# Editing a minibinder against a DUF4429 domain-containing protein

The surface this binder covers lies along one helix of a DUF4429 domain-containing protein and the loops beside it, where acidic side chains border a patch of threonine, leucine and tyrosine. The binder is a three-helix design of 66 residues.

Target sequence: MGDVLAGFHAVWEFESDSVLIRYERGIRTPKLFQALGERRIPLSALEEVTLTSGRRGTVALRLRPRPGADPLMEAAAGQLPEGSDPYRLVLPAERETLAEYYADELKALLTEAASGPADRYLVAAPEGPMHFKAYDGKASFDGTTVRFRWSWTGASSAKWKAGDRSYPVDGLSGVEWRSPEVFEGHLRLLPREAGGPAGPVQPDQDPAAVVFGLGYGPVHESLPFAAAVLAAVRNRGPAPAAVPTPARRDPADIAERIRHLGELHEAGLLTDEEFSAKKAELLAEL

Starting binder sequence: DEELQERLRALIRAIRRFFEIHGGDDAVIQETIEEYENETDPKRQRRAIRFLTWAFGKAIRARLAQ

The two are predicted to dock like this:
Amino acid sequence: MGDVLAGFHAVWEFESDSVLIRYERGIRTPKLFQALGERRIPLSALEEVTLTSGRRGTVALRLRPRPGADPLMEAAAGQLPEGSDPYRLVLPAERETLAEYYADELKALLTEAASGPADRYLVAAPEGPMHFKAYDGKASFDGTTVRFRWSWTGASSAKWKAGDRSYPVDGLSGVEWRSPEVFEGHLRLLPREAGGPAGPVQPDQDPAAVVFGLGYGPVHESLPFAAAVLAAVRNRGPAPAAVPTPARRDPADIAERIRHLGELHEAGLLTDEEFSAKKAELLAEL
Amino acid sequence: DEELQERLRALIRAIRRFFEIHGGDDAVIQETIEEYENETDPKRQRRAIRFLTWAFGKAIRARLAQ
């Protein structure tokens, strides 16, 4: 027994004040779970436990965190499909009696806990320096600052004009993550100051966003990134000072980029159409 | 030590008799009984007692609801 319940993609350990979730590795385990590796969920972060029938010959044990308790689930904003739910354990129906036992034990403990939305994150975000590649650029996060570096071939003229971007978390109020598995998937940084935002800007034109493309920003890379940034933003105190405005691009820098673009074209690495389109974009930044 | 072992074995005997009389056996319960019947580690004995007590109570309640 060992206070352990093994499922197809994870093992749950039932501790006195938490559930420790260890995700299995392997080609059949969702890549998101493998990227998460291990999560400790305080019982104070949970508000519901359910046990339901699953697909043919299975049962599913599910935990539901309190709203606002888990930065991963807040960043996901309900966009994860059932098969990628980190709080869902699927196991053979032959083991249902054991799952029912642990569900009953948890329900009794949760009845004694405070309920309702959490006023702070209670579940740890993914840790460490993080980065991923989007269609139009690379995103990185060092724990305090999000940086975007634009792709030569993927970035819009607006993003080229803005240049490489740095966003200290002290200047942010949140993160918007739209799944790379749906139309117009992206990660957008939300500024703390309301006086900056105009009306809705398309993500491919917004210097504070990166656009996921086909094969870029997969869930297992972009969602943990979004969660880590969101946790850093929401666990910081108020932002008392204005963040310095990024420098405008120097005309000499634009001229240098046009020269390099010409070198690529002369080397046969660009078509005439690609060269002309990109040159026009760079000239428009003047 | 010996006291917990006797509690565990008495519980197992009661569970076995119940299912002999009423049917409705469960594979997890049987595996637990087989694994822990001769268990000597007090921590493992207590875990088995907790689970088997819960399982027996559930079986009794299900029977009484008929």

Every structure and binding effect described here is predicted by computation, and none is measured in a laboratory.

At the start, the binder's third helix presents Arg50, Phe51, Trp54 and Lys58 to the target helix, from Thr97 to Glu105. Binder Asp26, in a loop, and Val28 and Glu31, in the second helix, sit around target Arg95 and Thr97. All edits are to the binder, and each mutant is built from and compared with the incumbent, the best design so far.

## The face along the target helix

Mutant 1. Does lysine in place of Arg50, in the third helix, reduce how well the binder holds the target?

Result: No, the predicted hold is about the same. Both side chains form a salt bridge with target Glu105, which suggests that either positive group serves here. The starting design remains the incumbent.

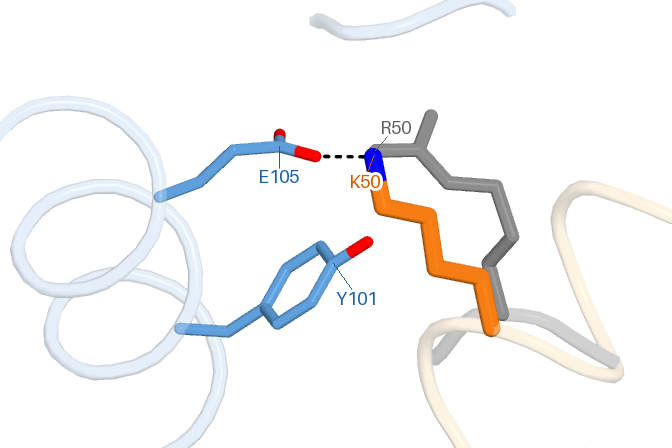
Lysine (new, orange) in place of Arg50 (old, gray), with target Tyr101 and Glu105 in blue. Dashes in these pictures mark polar contacts in a single prediction; some don't hold up in repeat predictions, and the text doesn't count them.

Mutant 2. Is the interaction likely to be reinforced by alanine in place of Tyr36, tryptophan in place of Phe51 and tyrosine in place of Trp54?

Result: No, it is predicted to be severely undermined, and the edits are dropped. In the incumbent, Phe51 rests against target Thr97, Leu98 and Tyr101. Trp54 lies on target Thr97, Glu100 and Tyr101 and hydrogen bonds to Asp104, while Tyr36, in the second helix, only grazes target Met1 and Gly2. The mutant cannot be placed reliably on the target. Resizing two neighboring rings may spoil their fit, but no single edit can be blamed.

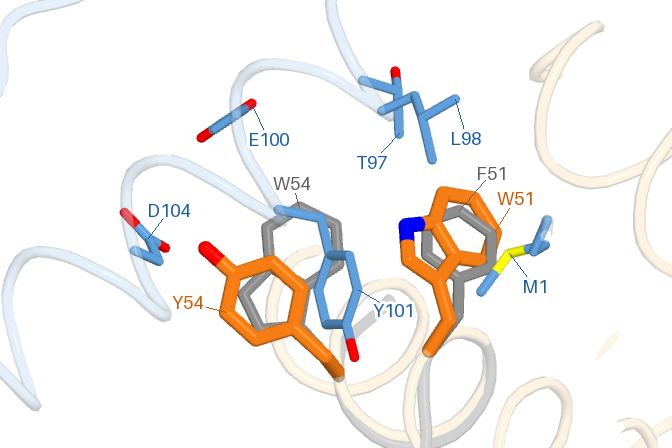
Tyrosine in place of Trp54 and tryptophan in place of Phe51, laid onto the incumbent's pose by target Thr97, Leu98, Tyr101 and Asp104.

Mutant 3. Should a binder with proline in place of Arg9 and phenylalanine in place of Trp54 bind worse than the incumbent?

Result: Yes, it is expected to bind far worse, and it is set aside. No dependable bound arrangement emerges. Phenylalanine lacks the ring NH that tryptophan can offer target Asp104. Binder Arg9 has no lasting target contact, but proline could disrupt the first helix, so either edit may be responsible.

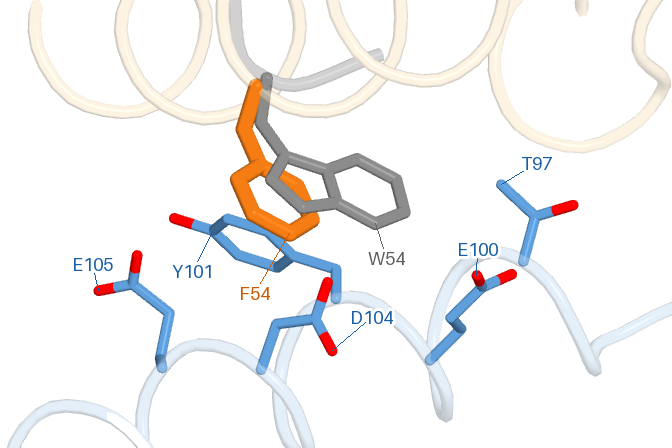
Phenylalanine in place of Trp54, overlaid on the incumbent's pose with target Thr97, Glu100, Tyr101 and Asp104.

Mutant 4. How does lysine in place of Trp54 look for binding?

Result: Poor; predicted binding deteriorates sharply, so tryptophan stays. This edit alone leaves the binder's position uncertain. A positive charge might seem suited to target Glu100 and Asp104, but a thin, flexible chain probably cannot replace a broad ring lying across target Thr97 and Tyr101.

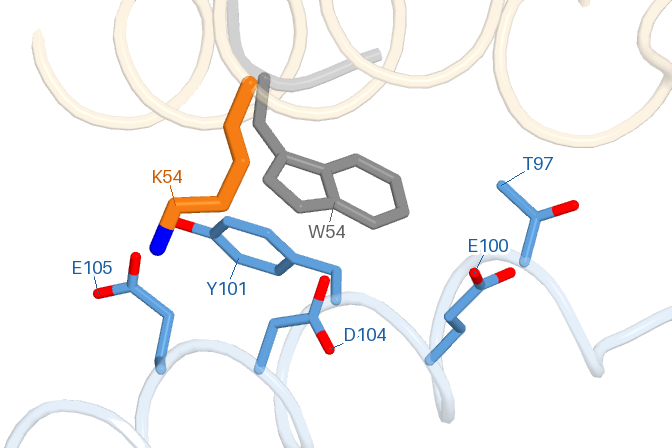
Lysine in place of Trp54, shown in the incumbent's pose among target Thr97, Glu100, Tyr101 and Asp104.

Mutant 5. Do leucine in place of Phe51 and valine in place of Trp54 loosen the binder's hold?

Result: Yes, the computed hold is greatly reduced, and neither edit is kept. The original rings both cover target Thr97 and Tyr101, whereas the mutant finds no convincing seat. Its smaller side chains are still nonpolar, so hydrophobic character alone seems insufficient for this pair.

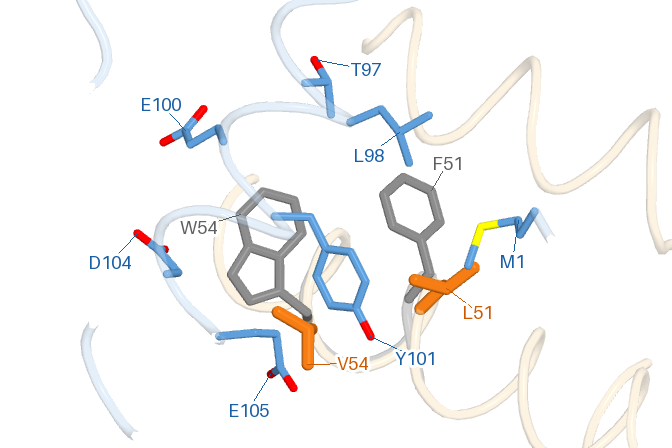
Valine in place of Trp54 and leucine in place of Phe51, laid onto the incumbent's pose near target Thr97, Leu98 and Tyr101.

## The second helix and neighboring contacts

Mutant 6. Are phenylalanine in place of Val28, arginine in place of Tyr36 and alanine in place of Arg50 likely to reinforce the interaction?

Result: No, the modelled interaction is much weaker, and the incumbent stands. Val28 nestles against target Arg95, Thr97 and Leu98, where a phenyl ring may be too bulky. Alanine cannot keep the salt bridge to target Glu105, and arginine brings a charge to a position that brushes target Met1 and Gly2. With simultaneous edits and no trustworthy complex, these explanations cannot be separated.

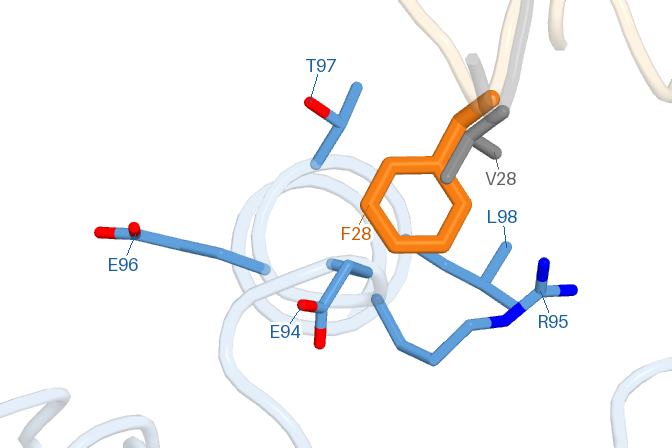
Phenylalanine in place of Val28, superimposed on the incumbent's pose beside target Arg95, Thr97 and Leu98.

Mutant 7. Should valine in place of Thr32, in the second helix, and alanine in place of Leu64, in the third, make binding worse than the incumbent's?

Result: No, the mutant is predicted to bind better, and it becomes the incumbent. Thr32 has no steady partner on the target, while valine lightly touches target Met1. Position 64 makes no lasting contact before or after. Exchanging a hydroxyl for a methyl group may suit the nonpolar methionine, but so faint a contact does not fully explain the gain, and neither edit is tested alone.

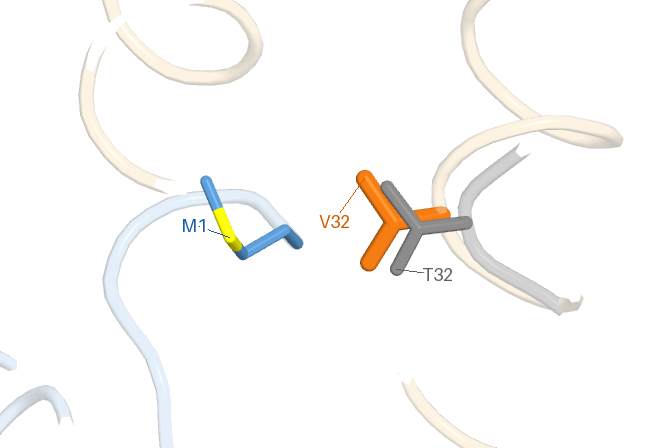
Valine in place of Thr32, with target Met1.

Mutant 8. How does valine in place of Tyr36 look for binding?

Result: Unremarkable, with predicted binding essentially unchanged. In the new incumbent, Tyr36 leans on target Met1 and hydrogen bonds to its backbone, whereas valine merely skims that residue. The ring and its hydrogen bond thus appear dispensable in this setting, though tyrosine is retained.

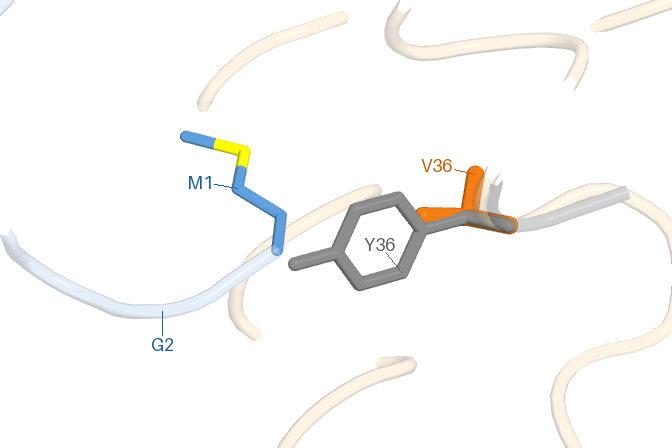
Valine in place of Tyr36, with target Met1 and Gly2.

Mutant 9. Does arginine in place of Trp54 reduce the binder's hold on the target?

Result: Yes, the predicted hold is far weaker, and the edit is discarded. Tryptophan now lies against target Thr97, Glu100, Tyr101 and Asp104, still hydrogen bonding to the last. With arginine, no reliable placement is found. As with lysine, a charge that complements the nearby acids apparently cannot make up for the ring's shape and nonpolar surface.

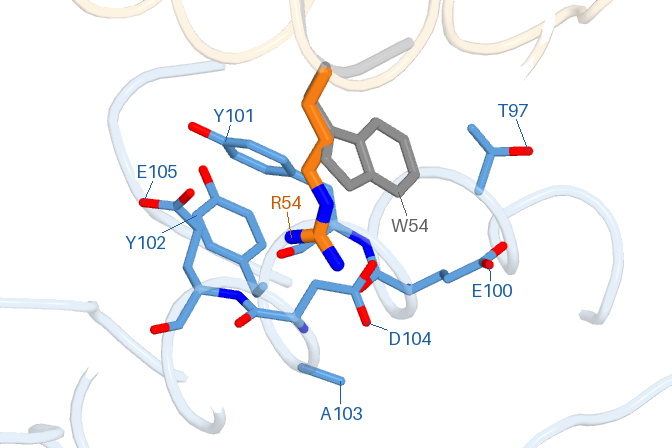
Arginine in place of Trp54, laid onto the incumbent's pose along target Thr97, Glu100, Tyr101 and Asp104.

Mutant 10. Is the interaction likely to be reinforced by tyrosine in place of Val28 and phenylalanine in place of Glu35, both in the second helix?

Result: No, it is predicted to be badly undermined, and the incumbent is unchanged. Val28 sits against target Arg95 and Thr97, and Glu35 just reaches target Met1. The mutant's own contacts are too uncertain to read. Crowding at position 28 would fit both this outcome and that of mutant 6, although each includes other edits.

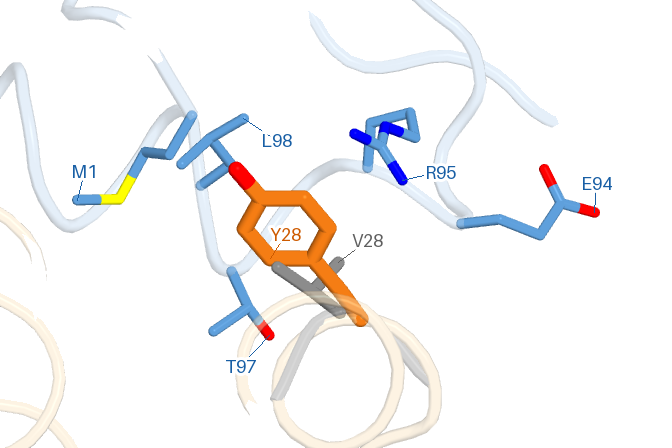
Tyrosine in place of Val28, overlaid on the incumbent's pose near target Arg95, Thr97 and Leu98.

Mutant 11. Should a binder with tyrosine in place of both Glu31 and Trp54 bind worse than the incumbent?

Result: Yes, its computed binding is far worse, and it is not carried forward. It has no well-defined position on the target. A neutral residue at 31 cannot form the salt bridge with target Arg95, and tyrosine at 54 may fail to reproduce tryptophan's packing and its hydrogen bond to target Asp104. Either change could matter.

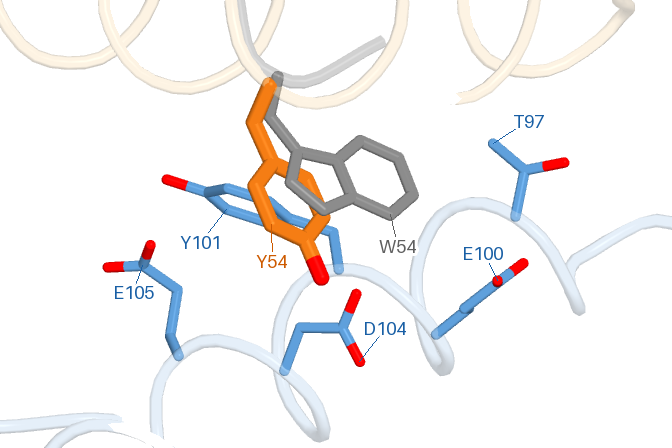
Tyrosine in place of Trp54, shown in the incumbent's pose with target Thr97, Glu100, Tyr101 and Asp104.

## The target's amino terminus and the rim

Mutant 12. How does tryptophan in place of Arg47, in the third helix, look for binding?

Result: Promising: predicted binding improves, making this the incumbent. Arginine rests on target Asp3 and forms a salt bridge with it. Tryptophan instead contacts target Met1, Gly2, Leu98 and Tyr101, and hydrogen bonds to the Gly2 backbone, Asp3 and Tyr102. Its large ring seems to suit the partly polar site between the target's amino terminus and helix.

The binder also shifts. Its Glu31 and Val32 settle against target Met1, and its Arg50 pairs with target Asp3, perhaps compensating for the lost bridge. Binder Phe51 leaves target Met1, and binder Tyr36 loses its hydrogen bond to that residue's backbone.

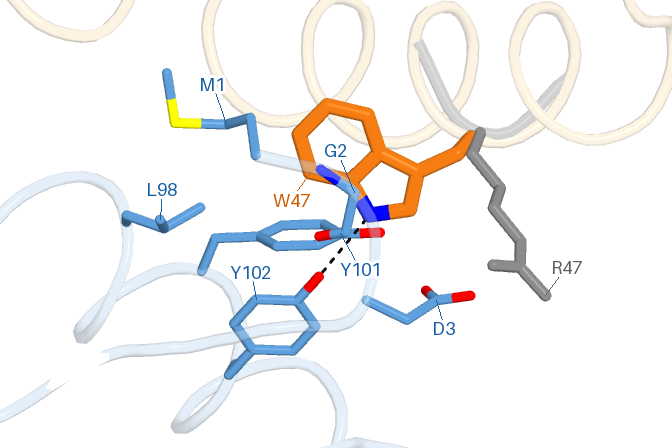
Tryptophan in place of Arg47, with target Met1, Gly2, Asp3, Leu98, Tyr101 and Tyr102.

Mutant 13. Do serine in place of Asp26, leucine in place of Glu31 and glutamate in place of Tyr36 reduce the binder's hold?

Result: Yes, the modelled hold falls steeply, and none of them is kept. Serine loses the packing and hydrogen bond that Asp26 makes with target Thr97. Leucine still meets target Met1 but gives up the salt bridge to target Arg95. Glutamate loses tyrosine's hydrogen bond to the target's Gly2 backbone and only grazes Met1. The binder moves, and its Trp47 comes away from target Leu98 and Tyr101. Together, the lost polar contacts may help align the binder, though their separate shares are unknown.

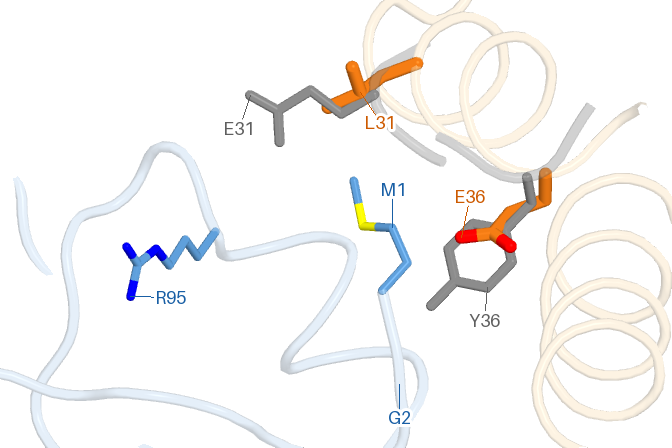
Leucine in place of Glu31 and glutamate in place of Tyr36, with target Met1, Gly2 and Arg95.

Mutant 14. Are valine in place of Ile29, histidine in place of Phe56 and alanine in place of Arg61 likely to reinforce the interaction?

Result: Yes, it is predicted to be reinforced, and all three edits enter the incumbent. Position 29, in the second helix, brushes target Thr97 before and after. Positions 56 and 61, in the third, have no steady target contact in either design. Elsewhere, binder Lys58 gains a salt bridge with target Asp104 and stops packing against Glu100, while binder Trp47 loses its packing with target Tyr101. These mixed changes do not clearly explain the gain or single out an edit.

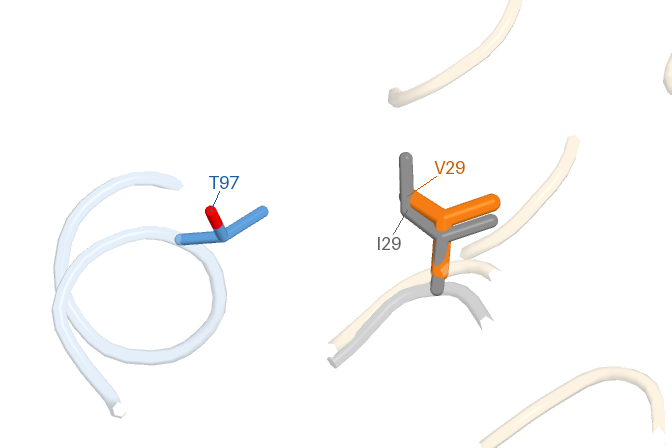
Valine in place of Ile29, with target Thr97.

Mutant 15. Should aspartate in place of Glu34, in the second helix, give worse binding than the incumbent's?

Result: No, expected binding is about the same, and the incumbent stays. Neither acid has a persistent target contact, so shortening the side chain while keeping its charge probably changes little.

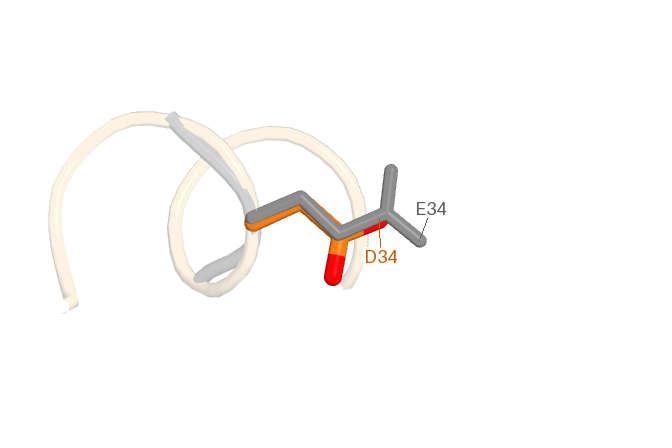
Aspartate in place of Glu34, with no target residue near enough to draw.

## The whole interface

The best design is mutant 14, which has a confidently modelled interface and is predicted to bind far better than the start. It carries valine in place of both Ile29 and Thr32, tryptophan in place of Arg47, histidine in place of Phe56, and alanine in place of both Arg61 and Leu64.

Final binder sequence: DEELQERLRALIRAIRRFFEIHGGDDAVVQEVIEEYENETDPKRQRWAIRFLTWAHGKAIAARAAQ

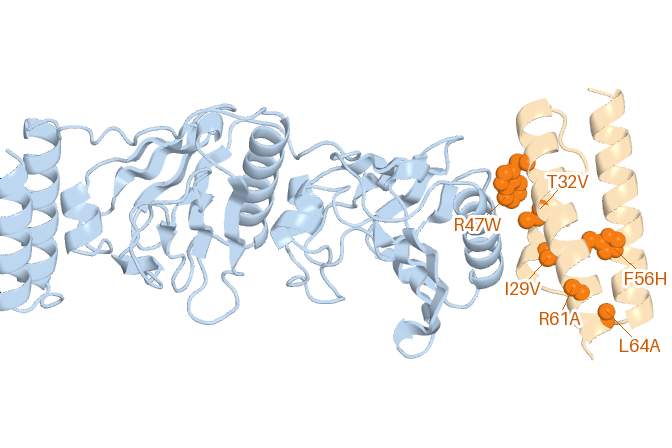
The final complex, with the target pale blue, the binder pale orange and side chains that differ from the start as orange spheres.

The predictions favor an aromatic core on the binder's third helix. Trp54 covers the target helix and hydrogen bonds to its Asp104, Phe51 meets target Leu98 and Tyr101, and Trp47 links the target's amino terminus to its Leu98 and Tyr102. Single edits support both tryptophans, while the case for Phe51 rests on contacts and combined edits.

Around that core, and less certainly, they favor compact nonpolar residues at binder positions 28 and 32, aspartate at 26 for target Thr97, and glutamate at 31 for target Arg95. Positive side chains suit the acidic rim, with binder Arg50 facing target Asp3 and binder Lys58 facing target Glu100 and Asp104. The predictions argue most clearly against trading Trp54 for a positive charge. Combined edits also warn against smaller side chains at 54, bulky rings at 28, and removing the polar contacts at 26, 31 and 36 together.